Client: The site I want to bind, on a helix-turn-helix DNA binding domain protein, mixes oily side chains with charged ones and loop backbone. How does a minibinder cover such a surface without stranding polar groups away from water?

The target is: MPTMTAVATNSPLPTHAKKLTAGQVAELFGVRVETVRRWADAGKIPCTRTLGGDRRFDPAMVQRILHEAAAA

The 74-residue starting binder is: SKKEKKREKILKRLEMLIKLGNAFNRLIKEAKEAGDEEAVASLKETANIIVLIYEENVEQLAEVEEEMEEEEEQ

Modelled complex:
């Protein structure tokens, strides 16, 4: 049984690959979800779409902003 | 008050966003000097998002301040 170590070591890959929803981005930035959607539709922030058509946002960009905000 | 606490929260966020913008301008200059055009493009993309967040929060601040002025002037 590879056990808890297999689950724990898998964590770095999913944490980097996990995309954010428009609602999650809006909450983190202190803006409305409609604002985030409008930015994405206007091409002002990059997003991708799932097979179901939902918008997903790159967590690296958000994480960079949040990291610098915490340091400030 | 609830509106005053909201105002203070927005002001703190705006202060942080200004510092973030300045930090990204420095990072962009450093990346340009290093000739790392991929990093320049990535950093500029993030900086544009910071400006969007800043502008939206300025609008929210104006809304809160108008509501507070209306309550005060009755």

Consultant: Nonpolar groups generally need a close fit, and buried polar groups need partners. Every structure and binding effect here is predicted by computation, not measured in a laboratory. In each round, a script makes substitutions in the parent, meaning the best binder so far.

Client: What comes of leucine 52 to isoleucine with glutamate 63 to isoleucine, both in the binder's second helix?

Consultant: The starting binder has no reliable placement on the target, so the contacts of all its residues are unknown. This variant ranks lower. It cannot be placed reliably either, which leaves the loss unexplained.

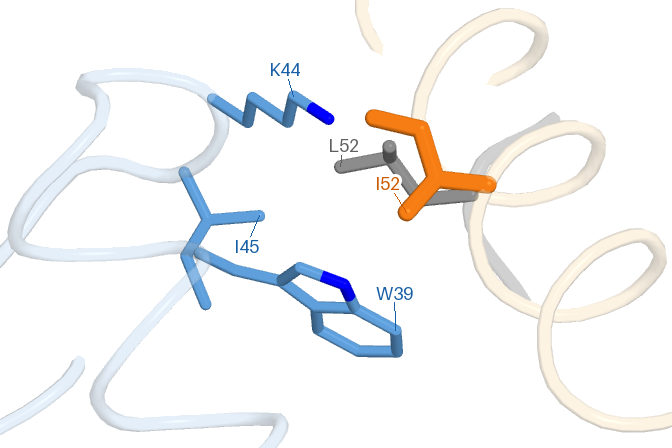
Leucine 52 to isoleucine, with the old side chain gray, the new one orange, and target Trp39, Lys44 and Ile45 blue. Each close-up shows one of several predicted models, with close polar atoms joined by dashes; the text counts only contacts that most of the models share.

Client: And leucine 52 to histidine, with its neighbor isoleucine 53 to methionine?

Consultant: Predicted binding is reduced. Histidine adds polarity and methionine flexibility, but without a dependable pose I cannot say whether either matters.

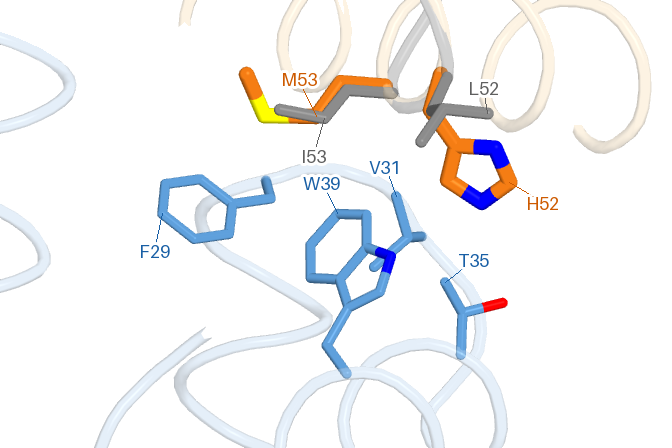
Leucine 52 to histidine and isoleucine 53 to methionine, with target Phe29, Val31, Thr35 and Trp39, the old binder overlaid on the new pose.

Client: What about methionine 16 to arginine in the first helix and glutamate 45 to phenylalanine in the second?

Consultant: The pair underperforms in silico. It makes the binder more positive and adds an aromatic ring, yet no clear interface emerges.

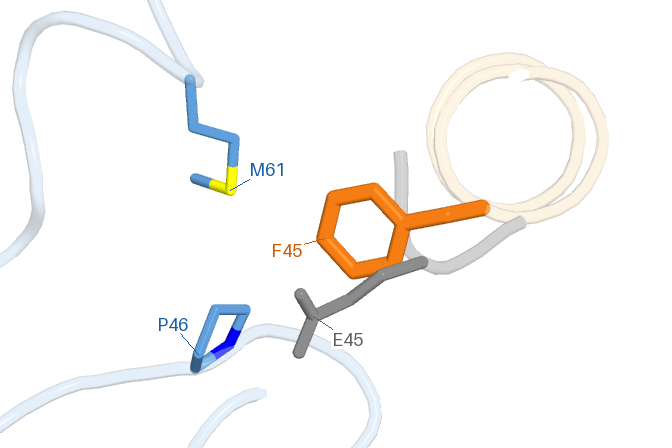
Glutamate 45 to phenylalanine, with target Pro46 and Met61.

Client: Leucine 20 to methionine, in the first helix, with leucine 52 to valine?

Consultant: That is computed to be unfavorable. Both positions stay nonpolar while changing shape, and the placement remains too uncertain to suggest a cause.

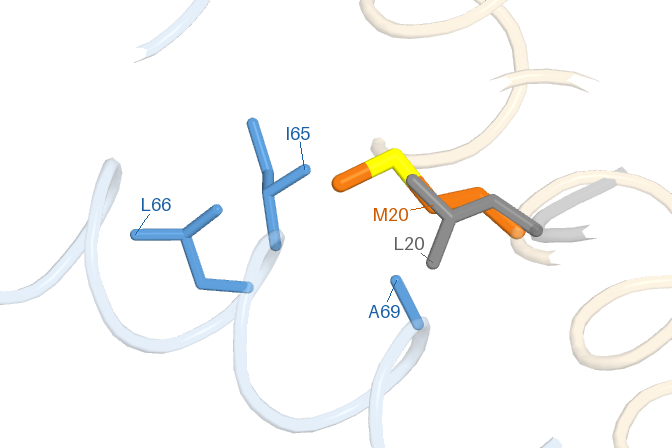
Leucine 20 to methionine, with target Ile65, Leu66 and Ala69, the old binder overlaid on the new pose.

Client: Suppose leucine 52 to isoleucine comes with glutamine 60 to isoleucine, two turns along.

Consultant: The design ranks lower, with its pose unresolved. Isoleucine branches close to the backbone and suits helices less well than leucine, which may contribute.

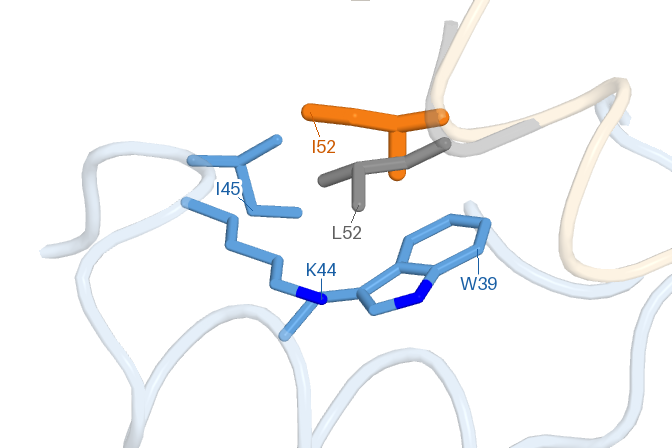
Leucine 52 to isoleucine, with target Trp39, Lys44 and Ile45.

Client: How do lysine 19 to arginine and leucine 27 to proline, in the first helix, fare with leucine 52 to phenylalanine?

Consultant: The modelled interaction gets weaker. There are no trustworthy contacts to read, though proline lacks the backbone hydrogen that a helix needs and could disturb the fold.

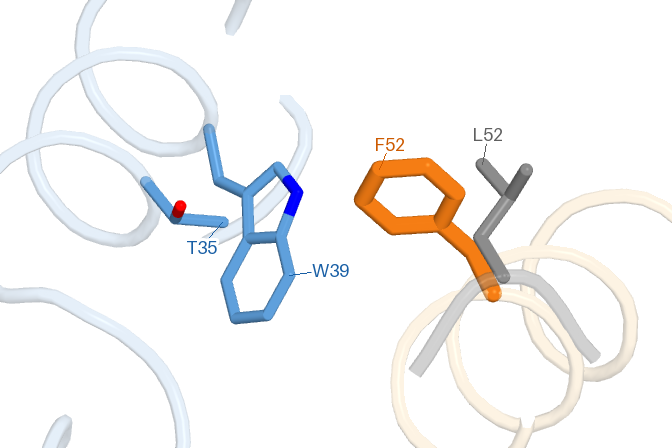
Leucine 52 to phenylalanine, with target Thr35 and Trp39, the old binder overlaid on the new pose.

Client: And arginine 13 to proline with lysine 19 to alanine?

Consultant: Predicted binding is reduced, and the pose stays uncertain. The first helix loses positive charge and takes on a proline, and either might be responsible.

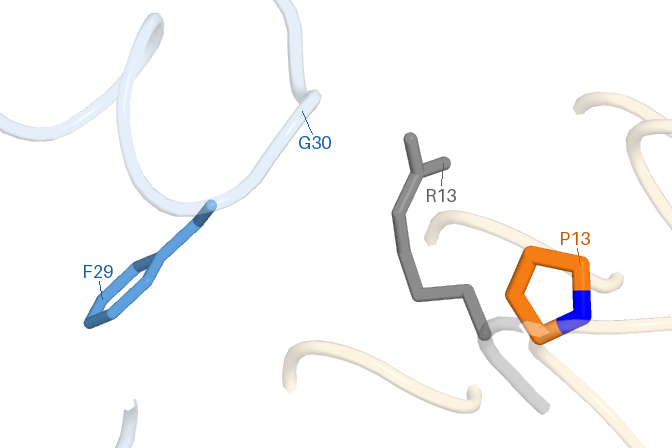
Arginine 13 to proline, with target Phe29 and Gly30.

Client: What of arginine 13 to lysine with leucine 52 to tyrosine?

Consultant: It underperforms in silico, so the starting design remains the parent. Charge is preserved and bulk added, but no settled interface shows why that costs anything.

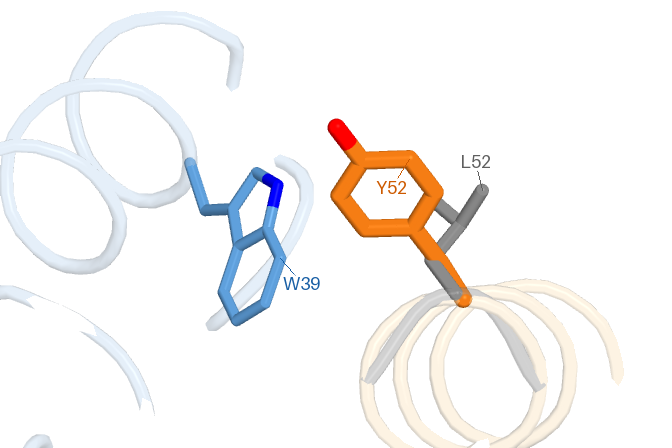
Leucine 52 to tyrosine, with target Trp39, the old binder overlaid on the new pose.

Client: What about threonine 46 to glutamine and glutamate 56 to aspartate, both in the second helix?

Consultant: Neither old residue has known contacts. Predicted binding is improved, and this becomes the parent. The binder now has a defined pose: its Gln46 lies against target Arg64 and Ile65, while its Asp56 rests on target Val31 and Thr35 and hydrogen-bonds to that threonine. Glutamine's longer reach and aspartate's shorter one may help seat the helix, though their effects cannot be separated.

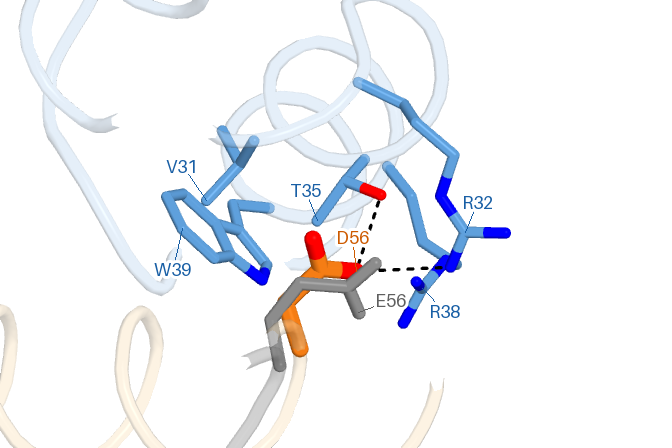
Glutamate 56 to aspartate, with target Val31, Arg32, Thr35, Arg38 and Trp39.

Client: How about isoleucine 49 to tryptophan and isoleucine 53 to phenylalanine, between those positions?

Consultant: Binder Ile49 nestles among target Phe29, Ile45, Met61 and Ile65, and binder Ile53 meets target Phe29 and Trp39. The variant ranks far lower. It loses the defined pose, probably because one or both rings are too bulky for this hydrophobic patch.

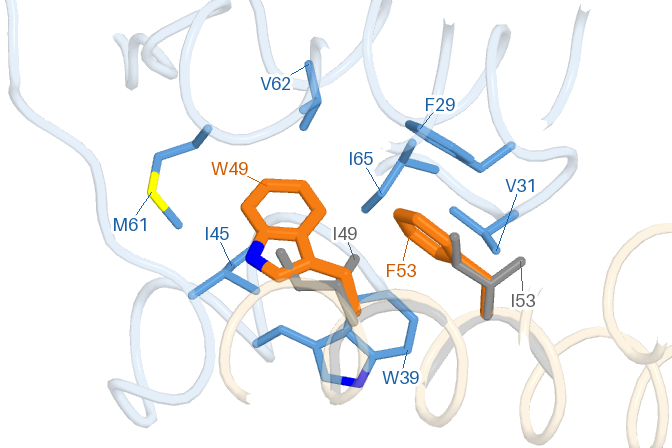
Isoleucine 49 to tryptophan and isoleucine 53 to phenylalanine, with target Phe29, Trp39, Ile45, Met61 and Ile65.

Client: And isoleucine 49 to alanine with asparagine 57 to serine?

Consultant: Binder Ile49 occupies that patch, while Asn57, on the same helix, only grazes target Phe29, Gly30 and Val31. The modelled interaction gets much weaker, and the placement becomes unreliable. Alanine likely leaves a hollow, although serine could share the blame.

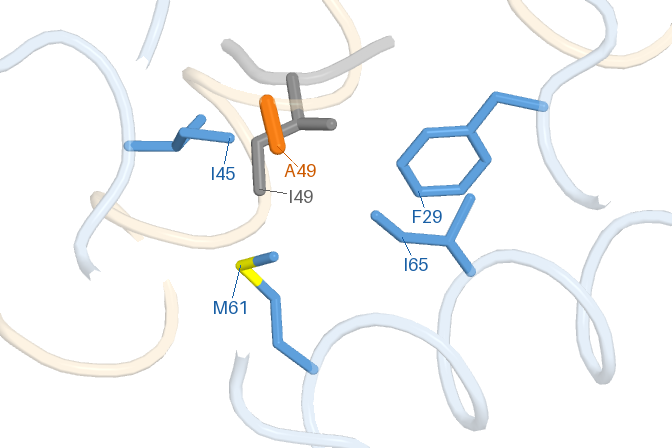
Isoleucine 49 to alanine, with target Phe29, Ile45, Met61 and Ile65.

Client: What happens with methionine 16 to arginine and aspartate 56 to histidine?

Consultant: Binder Met16 brushes target Ala69, and binder Asp56 has its contact with target Val31 and hydrogen bond to Thr35. Predicted binding is sharply reduced, with no dependable pose left. A ring may fit poorly where the small acid sits, but this round does not isolate it.

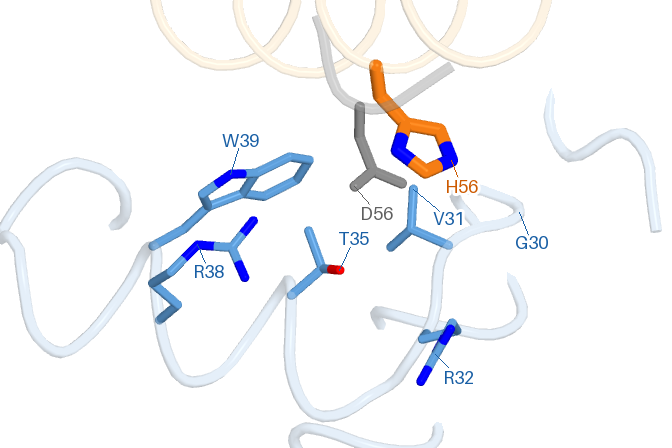
Aspartate 56 to histidine, with target Val31, Arg32, Thr35 and Trp39.

Client: Glutamate 45 to phenylalanine with isoleucine 50 to leucine, both in the second helix?

Consultant: Binder Glu45 has no consistent partner, and binder Ile50 leans on target Ile65. The variant ranks far higher and is carried forward. Its Phe45 covers target Met61, while its Leu50 makes no lasting contact. Binder Asp56 and Asn57 gain hydrogen bonds to the target backbone at Arg32 and Gly30, respectively, and binder Ile53 reaches target Val31. Binder Phe24 leaves target Arg64 and Ile65.

The new ring plausibly extends the hydrophobic interface. Still, it arrives with another substitution, and its earlier pairing underperforms, so any benefit seems to depend on context.

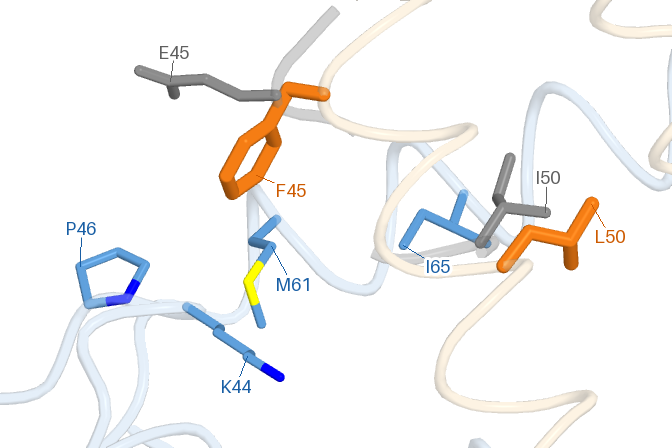
Glutamate 45 to phenylalanine and isoleucine 50 to leucine, with target Lys44, Pro46, Met61 and Ile65.

Client: What about methionine 16 to arginine, phenylalanine 24 to glutamate and leucine 43 to histidine?

Consultant: Binder Phe24, in the first helix, touches target Glu68. Neither Met16 nor the second helix's Leu43 steadily meets the target. The trio outperforms in silico and becomes the parent. Binder Arg16 hydrogen-bonds to the backbone of target Leu66, binder Glu24 skims target Arg64, and His43 stays clear. Binder Leu20 and Leu50 settle onto target Leu66 and Ile65, respectively.

These gains may outweigh the losses: binder Arg13 and Asp56 give up hydrogen bonds to the target backbone, and binder Ile49 parts from target Ile45. Since Arg16 also appears in two lower-ranked variants, it is no guarantee of improvement.

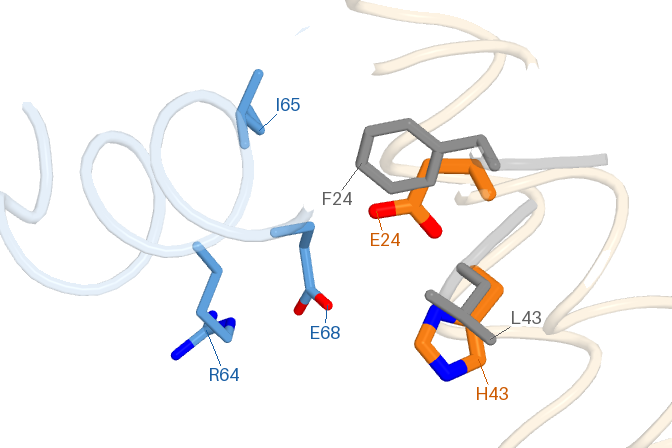
Phenylalanine 24 to glutamate and leucine 43 to histidine, with target Arg64, Ile65 and Glu68.

Client: And glutamate 15 to alanine with lysine 19 to arginine?

Consultant: Both sit in the first helix without a regular target partner. The pair is computed to be favorable and is kept. The new residues have no steady partners either, so contacts do not explain the gain. Alanine's preference for helices is one possibility.

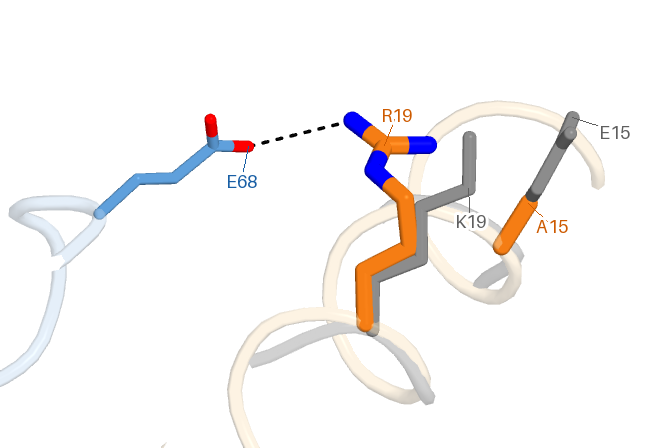
Lysine 19 to arginine and glutamate 15 to alanine, with target Glu68.

Client: How do lysine 12 to glutamate, arginine 16 to methionine and glutamine 46 to isoleucine fare?

Consultant: Binder Lys12, in the first helix, has no steady contact. Arg16 bonds to the backbone of target Leu66, and Gln46 lies along target Arg64 and Ile65. The modelled interaction gets weaker, so the parent stays.

Binder Ile46 keeps the same partners, but Met16 touches target Ala69 and cannot make arginine's hydrogen bond. Binder Leu20 shifts from target Leu66 to Ala69, binder Ile53 loses target Trp39, and binder Glu24 nears the like-charged target Glu68. Together these may outweigh a new hydrogen bond from binder Ser42 to target Arg64.

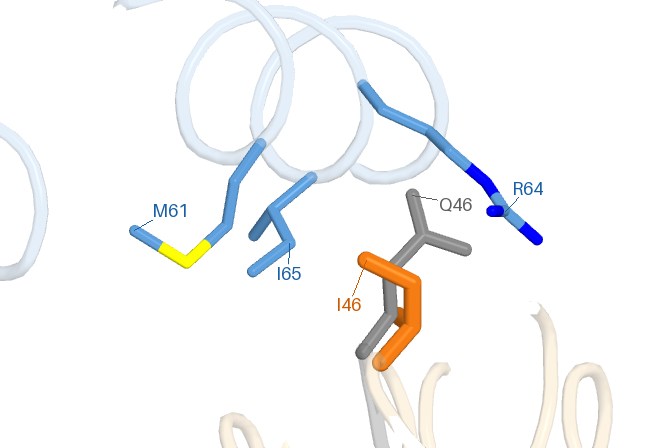
Glutamine 46 to isoleucine, with target Met61, Arg64 and Ile65.

Client: What of aspartate 56 to glutamate with methionine 68 to leucine?

Consultant: In this parent, Asp56 rests on target Val31, and Met68, late in the second helix, is off the interface. Predicted binding is essentially unchanged, and the parent is retained. Binder Glu56 keeps that contact, hydrogen-bonds to target Thr35 and forms a salt bridge with target Arg32. Binder Asn57 switches its backbone partner from target Gly30 to Phe29. The added polar contacts may only repay the cost of shedding water and ordering a longer side chain.

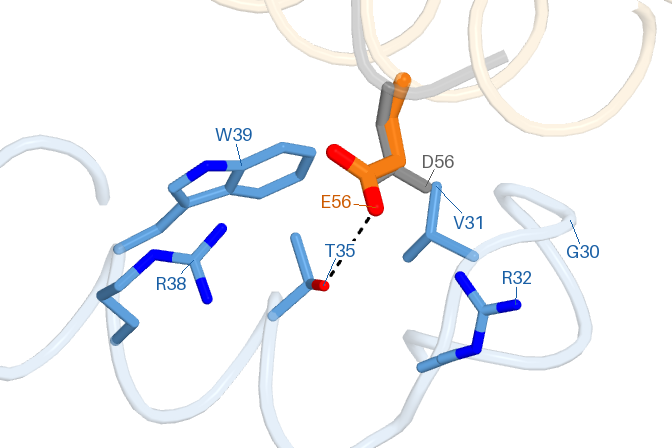
Aspartate 56 to glutamate, with target Val31, Arg32, Thr35 and Trp39.

Client: Phenylalanine 45 to leucine with glutamate 63 to histidine?

Consultant: Binder Phe45 now spans target Pro46 and Met61, and binder Glu63 forms a salt bridge with target Arg32. This is computed to be strongly unfavorable. Leu45 only just reaches target Lys44, and His63 has no stable partner. The helix seems to lose a hold at each end of the interface, though I cannot apportion the damage.

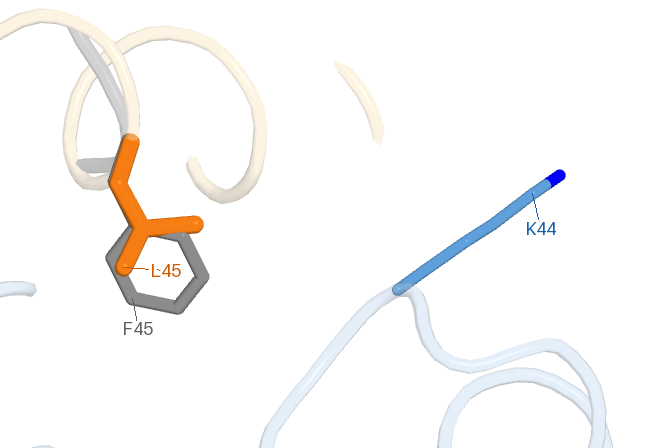
Phenylalanine 45 to leucine, with target Lys44, the old binder overlaid on the new pose.

Client: And leucine 27 to lysine, lysine 32 to glutamate and aspartate 56 to glutamate?

Consultant: Binder Leu27 and Lys32, in the first helix, make no sustained target contact, while Asp56 meets target Val31. The variant ranks about level with the parent and is not kept. Positions 27 and 32 remain unengaged, binder Glu56 adds packing and a hydrogen bond with target Thr35, and binder Asn57 switches partners as before. Again, extra contacts from the longer acid appear to bring no net gain.

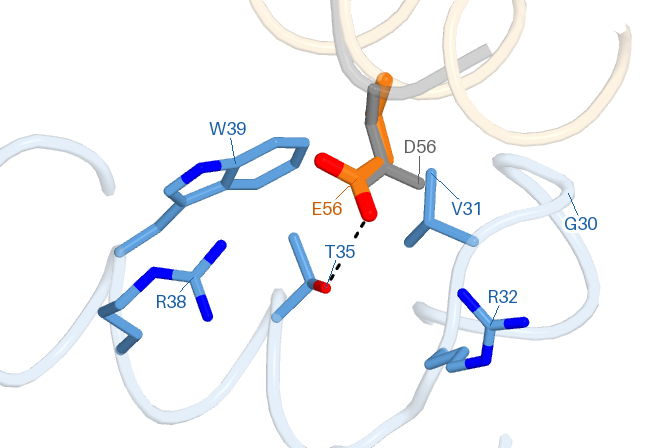
Aspartate 56 to glutamate, with target Val31, Arg32, Thr35 and Trp39.

Client: Which design comes out best overall?

Consultant: The one that ranks highest, far above the start and with a confidently predicted interface, carries Ala15, Arg16, Arg19, Glu24, His43, Phe45, Gln46, Leu50 and Asp56.

Its sequence is: SKKEKKREKILKRLARLIRLGNAENRLIKEAKEAGDEEAVASHKFQANILVLIYEDNVEQLAEVEEEMEEEEEQ

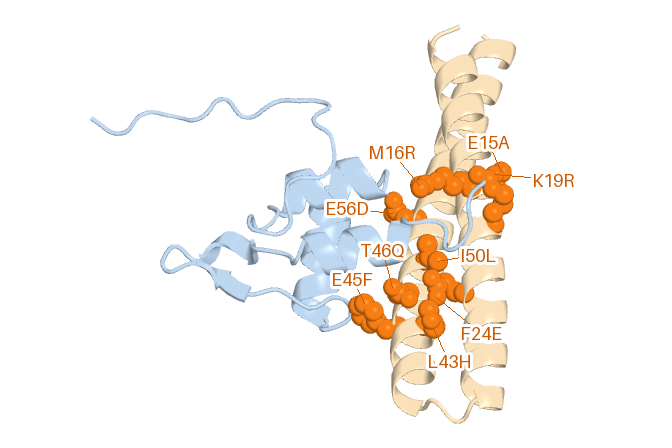
The whole final complex, with the target pale blue, the binder pale orange and side chains that differ from the start as orange spheres.

Client: So what does this target want from a binder?

Consultant: The predictions favor a fitted hydrophobic face on the second helix. Medium-sized aliphatic side chains at binder positions 49 and 53 cover target Phe29, Ile65 and Trp39, and an aromatic ring at 45 covers target Pro46 and Met61. Alongside them, binder Leu50 meets target Ile65, Leu52 meets target Trp39 and Lys44, and Gln46 meets target Arg64 and Ile65.

Farther along, they favor polar side chains. Binder Asn57 and Gln60 hydrogen-bond to the backbone of target Gly30, and binder Glu63 pairs with target Arg32. Position 56, against target Val31, accepts either acid once the interface is established. From the first helix, binder Arg13 touches target Gly30, while binder Arg16 and Leu20 engage target Leu66 through a backbone hydrogen bond and packing.

The predictions argue against large rings at binder positions 49 and 53, alanine at 49, histidine at 56, prolines within the first helix, and losing the ring at 45 together with the acid at 63. Each of these comes from combined substitutions, so the preference at any single position remains an inference.